The target is a Roadblock/LAMTOR2 domain-containing protein from a hydrothermal vent metagenome.

Target sequence: MVDISLFDEIAKVNGYMGAVLSDYTGEVLVSDTGKIKKLDETSMHFNETFRTLHELTDSLGLGHMHTMDVKADNATVIMACSGMDARVHLHAFVIMSKNGSHALAKIALDNIITKSMKELSA

Starting minibinder sequence: NTRRRLGRLLLILLLFVSSKIQSQSYEEYLKMPDEELEKEYMSKFEEFLKDHNLTPEERKEFEKMFMKYIKERLERRERRREWERRRQ

All structures and binding effects described here are predicted by computation, and none has been measured in a lab.

## Variant 1: S18A

Q: S18, in the binder's first helix, rests against target D23 and hydrogen bonds to it. How does S18A compare with the reference, the best design so far, which for now is the starting sequence?

A: Predicted binding is essentially unchanged, and the reference stays. Alanine loses the hydrogen bond and only grazes target D23 and V88. The bond may be worth little because serine and aspartate can both bond to water instead.

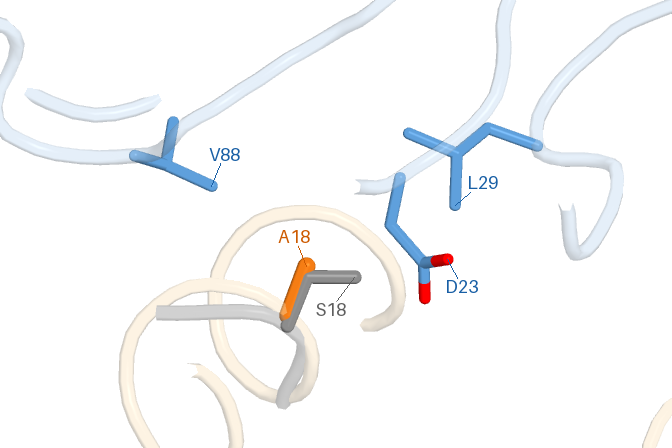
S18A near target D23, L29 and V88, with the old side chain in gray, the new one in orange and target residues in blue. Only one of the repeated predictions is pictured each time, with dashes for its possible hydrogen bonds; a bond that most other predictions lack is treated as absent in the text.

## Variant 2: R3N/L14Y/Y29L

Q: In the binder's first helix, R3 has no lasting target contact and L14 sits against target L29. In its second, Y29 lies against target T25 and E27, hydrogen bonding to E27. What does R3N/L14Y/Y29L do?

A: It underperforms in silico and is dropped. Binder N3 stays out of contact, Y14 reaches target V2 and L29, and the leucine at 29 merely brushes target Y24 and T25. Binder Y69 also loses contacts with target V2, V28 and L29. The missing bond to E27 and the extra bulk at 14 are both plausible causes.

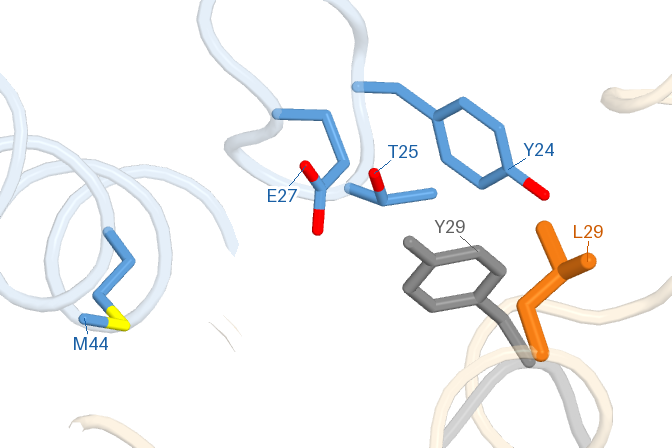
Y29L with target Y24, T25, E27 and M44.

## Variant 3: L11E

Q: Binder L11, in the first helix, makes a hydrophobic contact with target V2. What happens with L11E?

A: The calculation strongly disfavors it, so leucine stays. No reliable bound arrangement emerges. A likely reason is that glutamate brings negative charge to a nonpolar contact near the target's acidic D3.

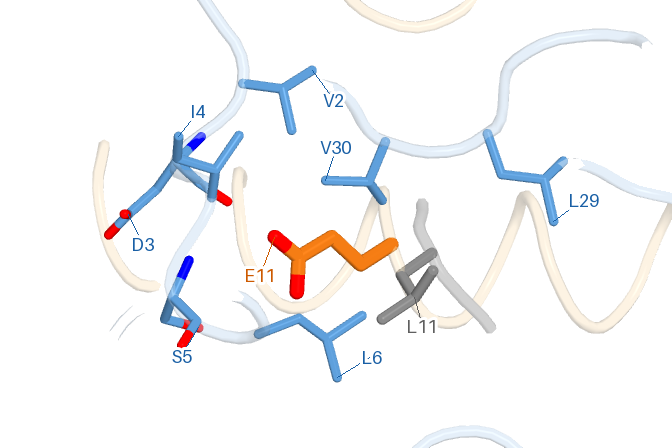
L11E beside target V2, D3, L6, L29 and V30.

## Variant 4: L14F

Q: Binder L14 leans on L29 in a target strand. How does L14F, which puts an aromatic ring there, fare?

A: It is inferior by the score and is not kept. Phenylalanine touches target V2 as well as L29, while binder Y69 again loses contacts with target V2, V28 and L29. The rigid ring may fit this space less comfortably than leucine, despite its longer reach.

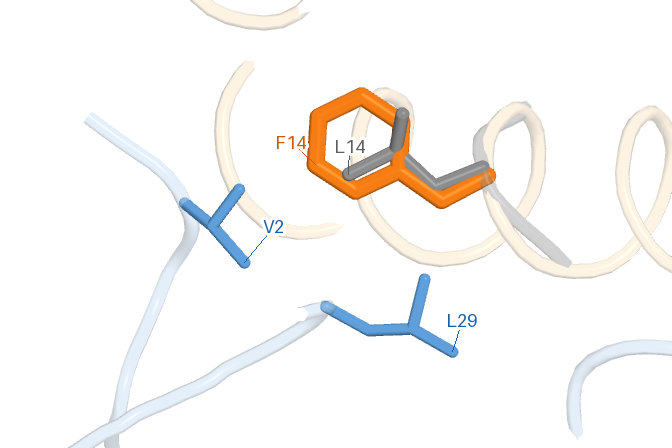
L14F with target V2 and L29.

## Variant 5: Y26F

Q: Y26, in the binder's second helix, lies against target T25 and R51. What is the effect of Y26F, which removes its hydroxyl?

A: The calculation finds little difference, and the reference stands. Phenylalanine keeps both contacts and adds target M44. The hydroxyl appears to contribute little.

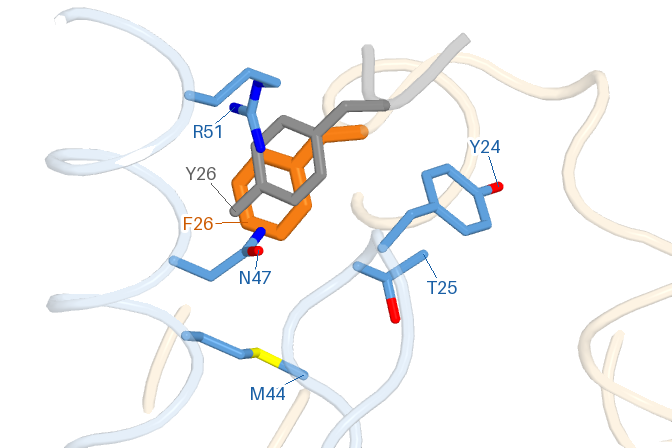
Y26F among target T25, M44 and R51.

## Variant 6: R4L/L15Y/Q22A

Q: Along the binder's first helix, R4 skims target D3 and S5, and L15 nestles against target L90, S116 and L120. Binder Q22 contacts target Y24 and V88 and hydrogen bonds to the target backbone at R87 and H89. How does R4L/L15Y/Q22A do?

A: Predicted binding is reduced, and all three mutations are discarded. Binder L4 hardly reaches the target. The new Y15 spreads over target D23, L29, V88, L90 and L120 and bonds to the H89 backbone, while binder A22 touches only target T25.

Binder G7 also loses its backbone bond to target D3, and L14 and S18 lose packing. The tyrosine may displace the helix, though the loss of glutamine's bonds could matter as much.

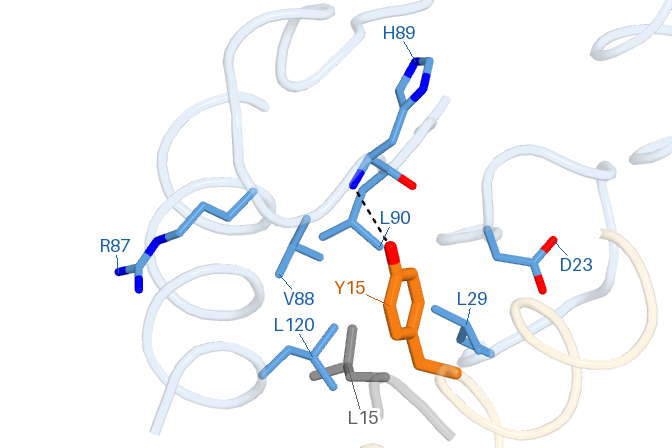
L15Y with target D23, L29, V88, H89, L90 and L120.

## Variant 7: Q22F

Q: Binder Q22 combines contact with target Y24 and V88 with hydrogen bonds to the target's R87 and H89 backbone. What does Q22F give?

A: The mutation is computed to be unfavorable and is left behind. The ring settles against target Y24 and T25, and binder R76 loses its packing with target E41. Phenylalanine's side chain cannot hydrogen bond to the loop backbone, which probably explains the decline.

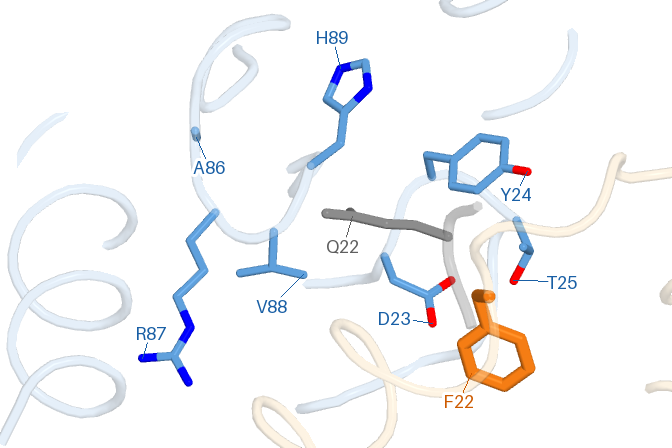
Q22F near target Y24, T25, R87, V88 and H89.

## Variant 8: Y26L

Q: Y26L puts a smaller, branched side chain where the binder's tyrosine meets target T25 and R51. What follows?

A: It outperforms in silico and becomes the reference. Leucine keeps both contacts, and binder R80 gains a hydrogen bond to the target's T25 backbone. Dropping the ring may let neighboring side chains settle better.

Binder Y69 loses the same contacts with target V2, V28 and L29 as in variants 2 and 4, so that loss alone need not harm a design.

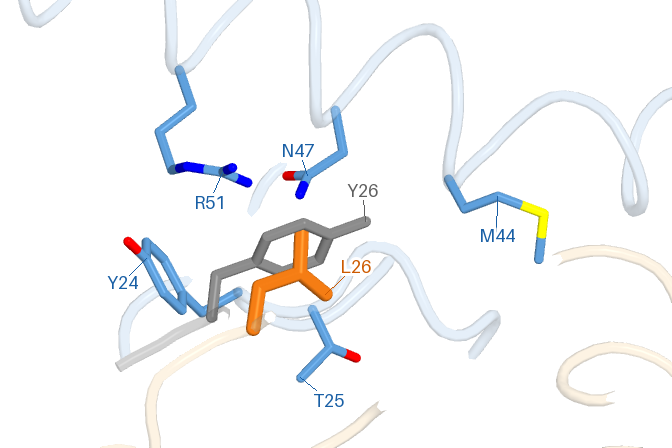
Y26L with target T25, M44 and R51.

## Variant 9: L14G

Q: L14G removes the binder side chain that covers target L29. How does the calculation respond?

A: Predicted binding falls sharply, and the reference is retained. Glycine scarcely touches target L29. Gains elsewhere, including a salt bridge from binder R76 to target D40, do not compensate. Glycine probably leaves a hydrophobic gap, and its flexibility may also destabilize the helix.

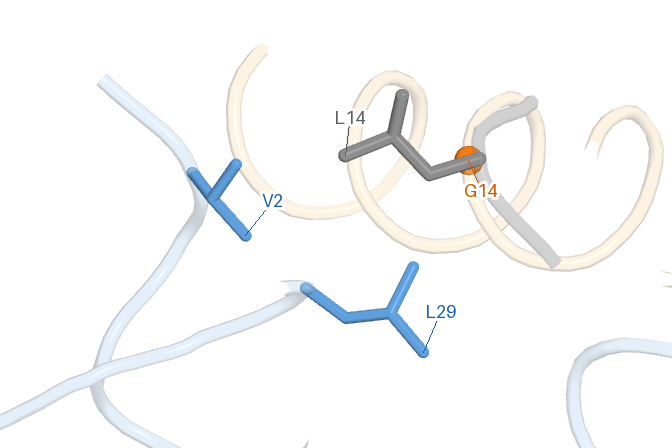
L14G beside target V2 and L29.

## Variant 10: L11I/L14I/R80K

Q: Binder L11 now contacts target V2 and V30, and L14 contacts target L29. R80, in the binder's fourth helix, lies against target M44 and bonds to the T25 backbone. What comes of the chemically conservative L11I/L14I/R80K?

A: It is far inferior by the score and is dropped. The model cannot place the binder with confidence, so contacts offer no explanation. Isoleucine branches close to the backbone and may fit poorly in this helix, but no single mutation can be blamed.

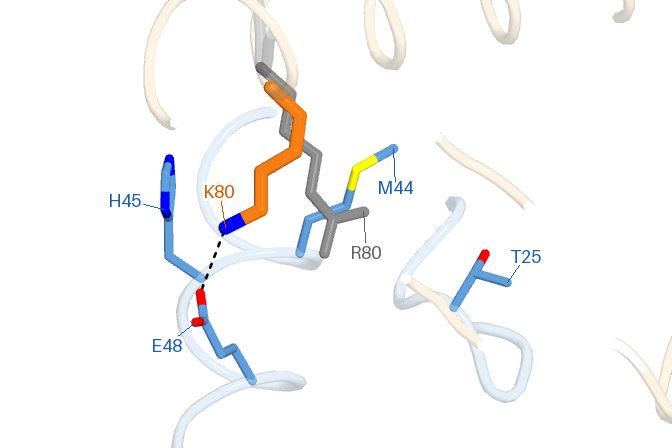
R80K with target T25, M44, H45 and E48.

## Variant 11: L15F

Q: Binder L15 fits against target L90, S116 and L120, where a strand meets a helix. What does L15F do there?

A: It is computed to be highly unfavorable, and leucine stays. The ring contacts target L21, L29, S116, E119 and L120 but leaves L90, and binder S19 loses target V88. As with the earlier tyrosine, a larger side chain may shift the helix from its best position.

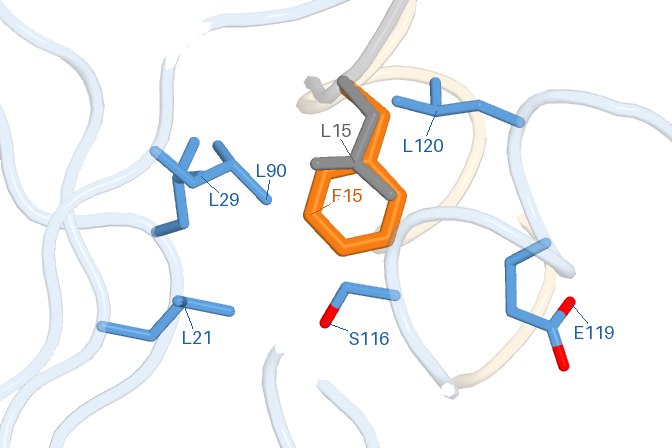
L15F among target L21, L29, L90, S116, E119 and L120.

## Variant 12: R8H/L11N/R77E

Q: In the reference, binder R8 grazes target D3, L11 contacts target V2 and V30, and R77, in the fourth helix, brushes target E27. How does R8H/L11N/R77E fare?

A: It underperforms by a wide margin in silico and is discarded. No dependable complex is predicted. Asparagine may be too short and polar to cover the valines, and the other mutations remove positive charge near acidic target residues. Their effects cannot be separated.

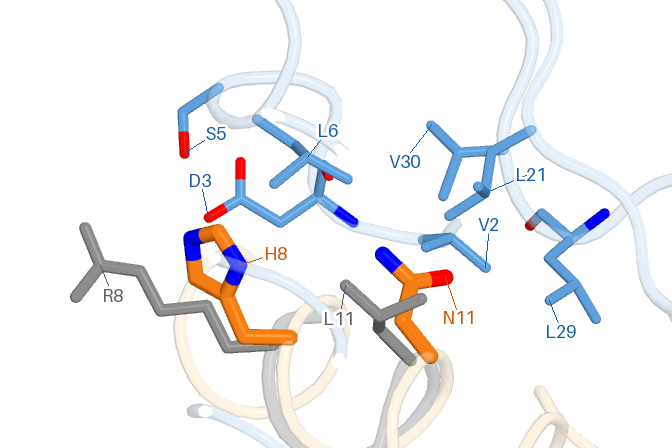
L11N and R8H laid onto the earlier design's pose, near target V2, D3, L6 and V30.

## Variant 13: L14Y

Q: Binder L14 still rests on target L29. What does L14Y do without the mutations that accompanied it in variant 2?

A: The calculation disfavors it, leaving the reference in place. Tyrosine touches target V2 and L29, as phenylalanine did, this time with no contacts lost elsewhere. The contacts do not explain the decline, but both results suggest that rings suit this site less well than leucine.

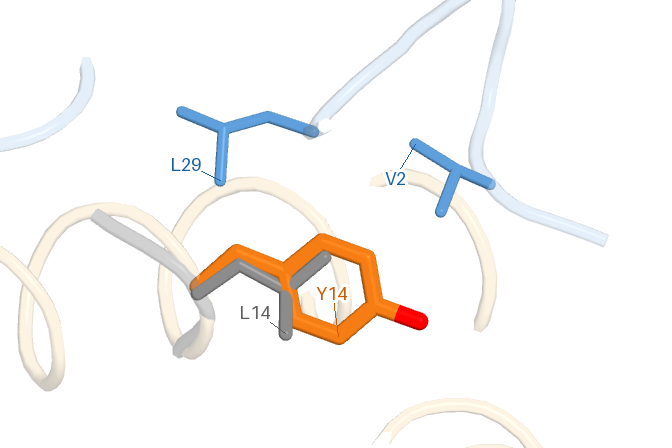
L14Y with target V2 and L29.

## Variant 14: Q22S

Q: Binder Q22 touches target V88 and bonds to the target backbone at R87 and H89. How does Q22S, shorter but still polar, compare?

A: Predicted binding is reduced, so glutamine remains. Serine makes no consistent target contact, although binder R80 gains a salt bridge to target E48. The position seems to need reach as well as polarity.

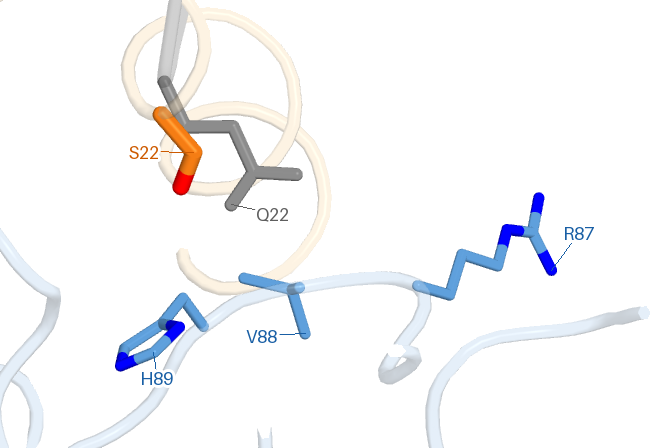
Q22S near target R87, V88 and H89.

## Variant 15: R76I

Q: R76, in the binder's fourth helix, lies against target E41. What is the result of R76I?

A: The variant is much inferior by the score and is not adopted. Isoleucine only skims target E27 and M44. Binder R79 loses its salt bridge to target E41, while R80 gains one to target E48. A short nonpolar side chain probably makes a poor partner for the acidic patch at target D40 and E41.

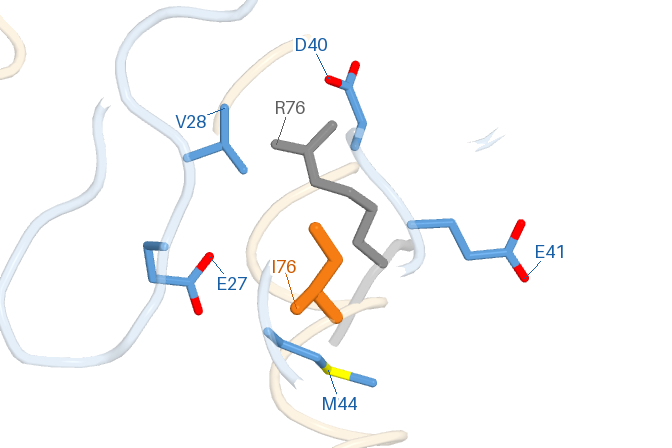
R76I with target E27, D40, E41 and M44.

## Variant 16: R80F

Q: Binder R80 contacts target M44 and hydrogen bonds to the target's T25 backbone. What happens when R80F trades its charge for a ring?

A: Predicted binding is improved, and R80F joins Y26L in the reference. Phenylalanine lies across M44, H45 and E48 on a target helix. Binder Y69 regains target V2 and its bond to the L29 backbone. Binder R73 loses a salt bridge to target D23 but bonds to the V28 backbone. Broad contact with the helix probably outweighs arginine's lost hydrogen bond.

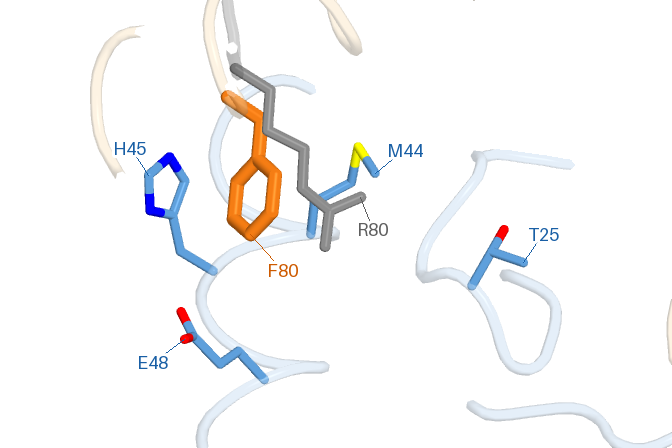
R80F with target T25, M44, H45 and E48.

## Variant 17: L11R/Q24M/D51S

Q: Binder L11 now touches target V2 and L29. Binder Q24, in a loop, bonds through its backbone to target Y24, and D51, in the binder's third helix, has no stable target contact. What does L11R/Q24M/D51S do?

A: The calculation favors it, and all three mutations enter the reference. Binder R11 runs along target V2, L6 and V30, bonds to the D3 backbone and forms salt bridges with D3 and E119. Binder M24 keeps the backbone bond, and S51 stays out of contact.

Arginine may work by offering a nonpolar stem to the valines and a positive tip to the acids, which would also fit the result with glutamate. It was not tried alone, so the credit belongs to the set.

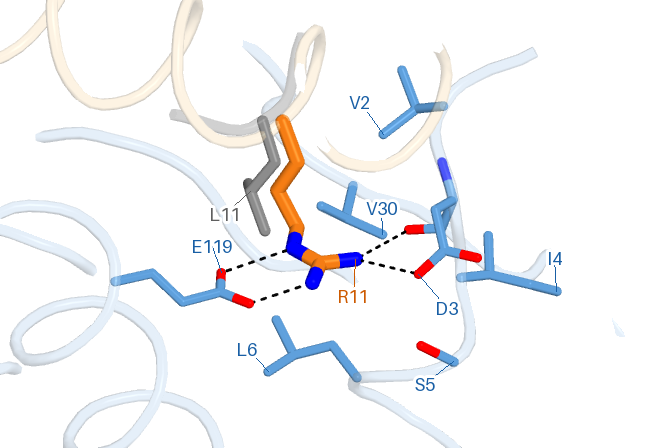
L11R with target V2, D3, L6, V30 and E119.

## Variant 18: L26K

Q: Binder L26 sits against target T25 and R51, near target E48. How does L26K fare?

A: It performs about as well in silico, so leucine is retained. Lysine keeps both contacts, hydrogen bonds to target N47 and forms a salt bridge with target E48. However, it sits close to the positive target R51, and binder R87 loses its own bridge to E48. These effects may cancel.

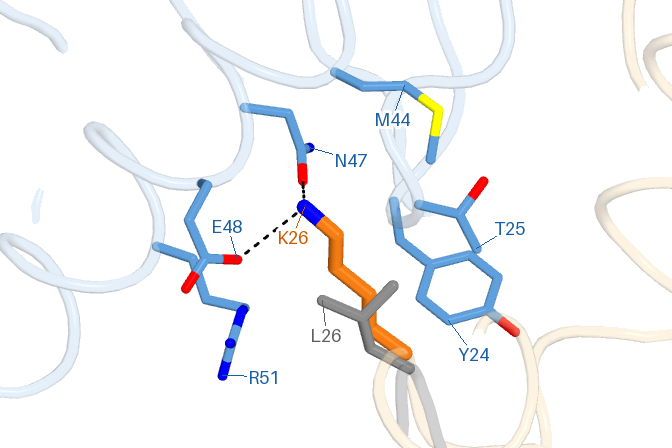
L26K among target T25, N47, E48 and R51.

## Variant 19: S18A

Q: Binder S18 still touches and hydrogen bonds to target D23. What does S18A do in the updated reference?

A: Predicted binding is again about the same, and serine stays. Alanine rests against target D23 without the bond, and binder R76 loses contact with target V28. The hydroxyl looks dispensable in both backgrounds.

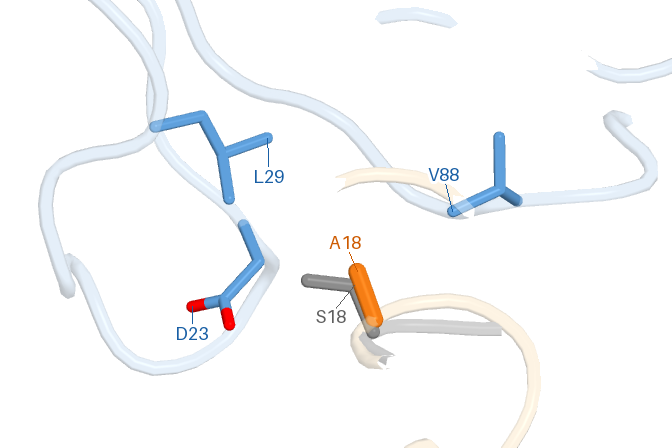
S18A beside target D23, L29 and V88.

## What this target wants

The best design comes from variant 17 and carries L11R/Q24M/Y26L/D51S/R80F. It far outperforms the start in silico, with a confidently predicted interface.

Final sequence: NTRRRLGRLLRILLLFVSSKIQSMSLEEYLKMPDEELEKEYMSKFEEFLKSHNLTPEERKEFEKMFMKYIKERLERRERFREWERRRQ

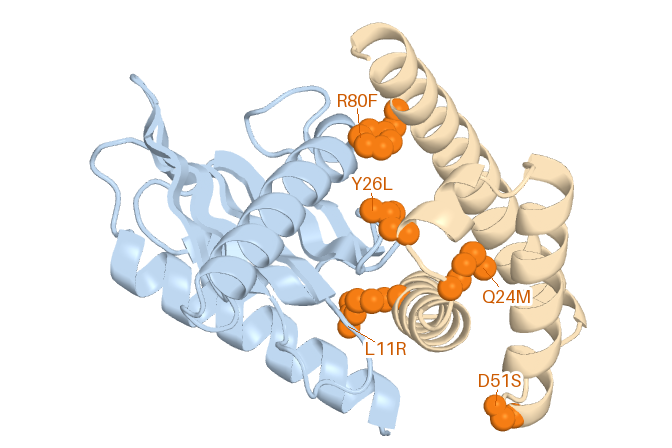
The whole final complex, with the target in pale blue, the binder in pale orange and side chains that differ from the start as orange spheres.

The predictions favor a binder whose first and fourth helices carry most of the interface. In the first, they favor leucine at 14 against target L29 and at 15 against target L90 and S116. Position 22 does best with glutamine, which reaches the target backbone at R87 and H89. Arginine at 11, adopted as part of a set, appears to suit the target's mix of valines and acids, while 18 accepts serine or alanine.

In the second helix, position 26 does better with leucine or lysine than with a ring. In the fourth, the predictions favor arginine at 76, facing target D40 and E41, and phenylalanine at 80, across target M44, H45 and E48.

They argue against negative charge at binder position 11, rings at 14 or 15, glycine at 14, a short or nonpolar residue at 22, and isoleucine at 76. Throughout, a side chain's fit to its patch of the target is a better guide to predicted binding than how many residues it touches.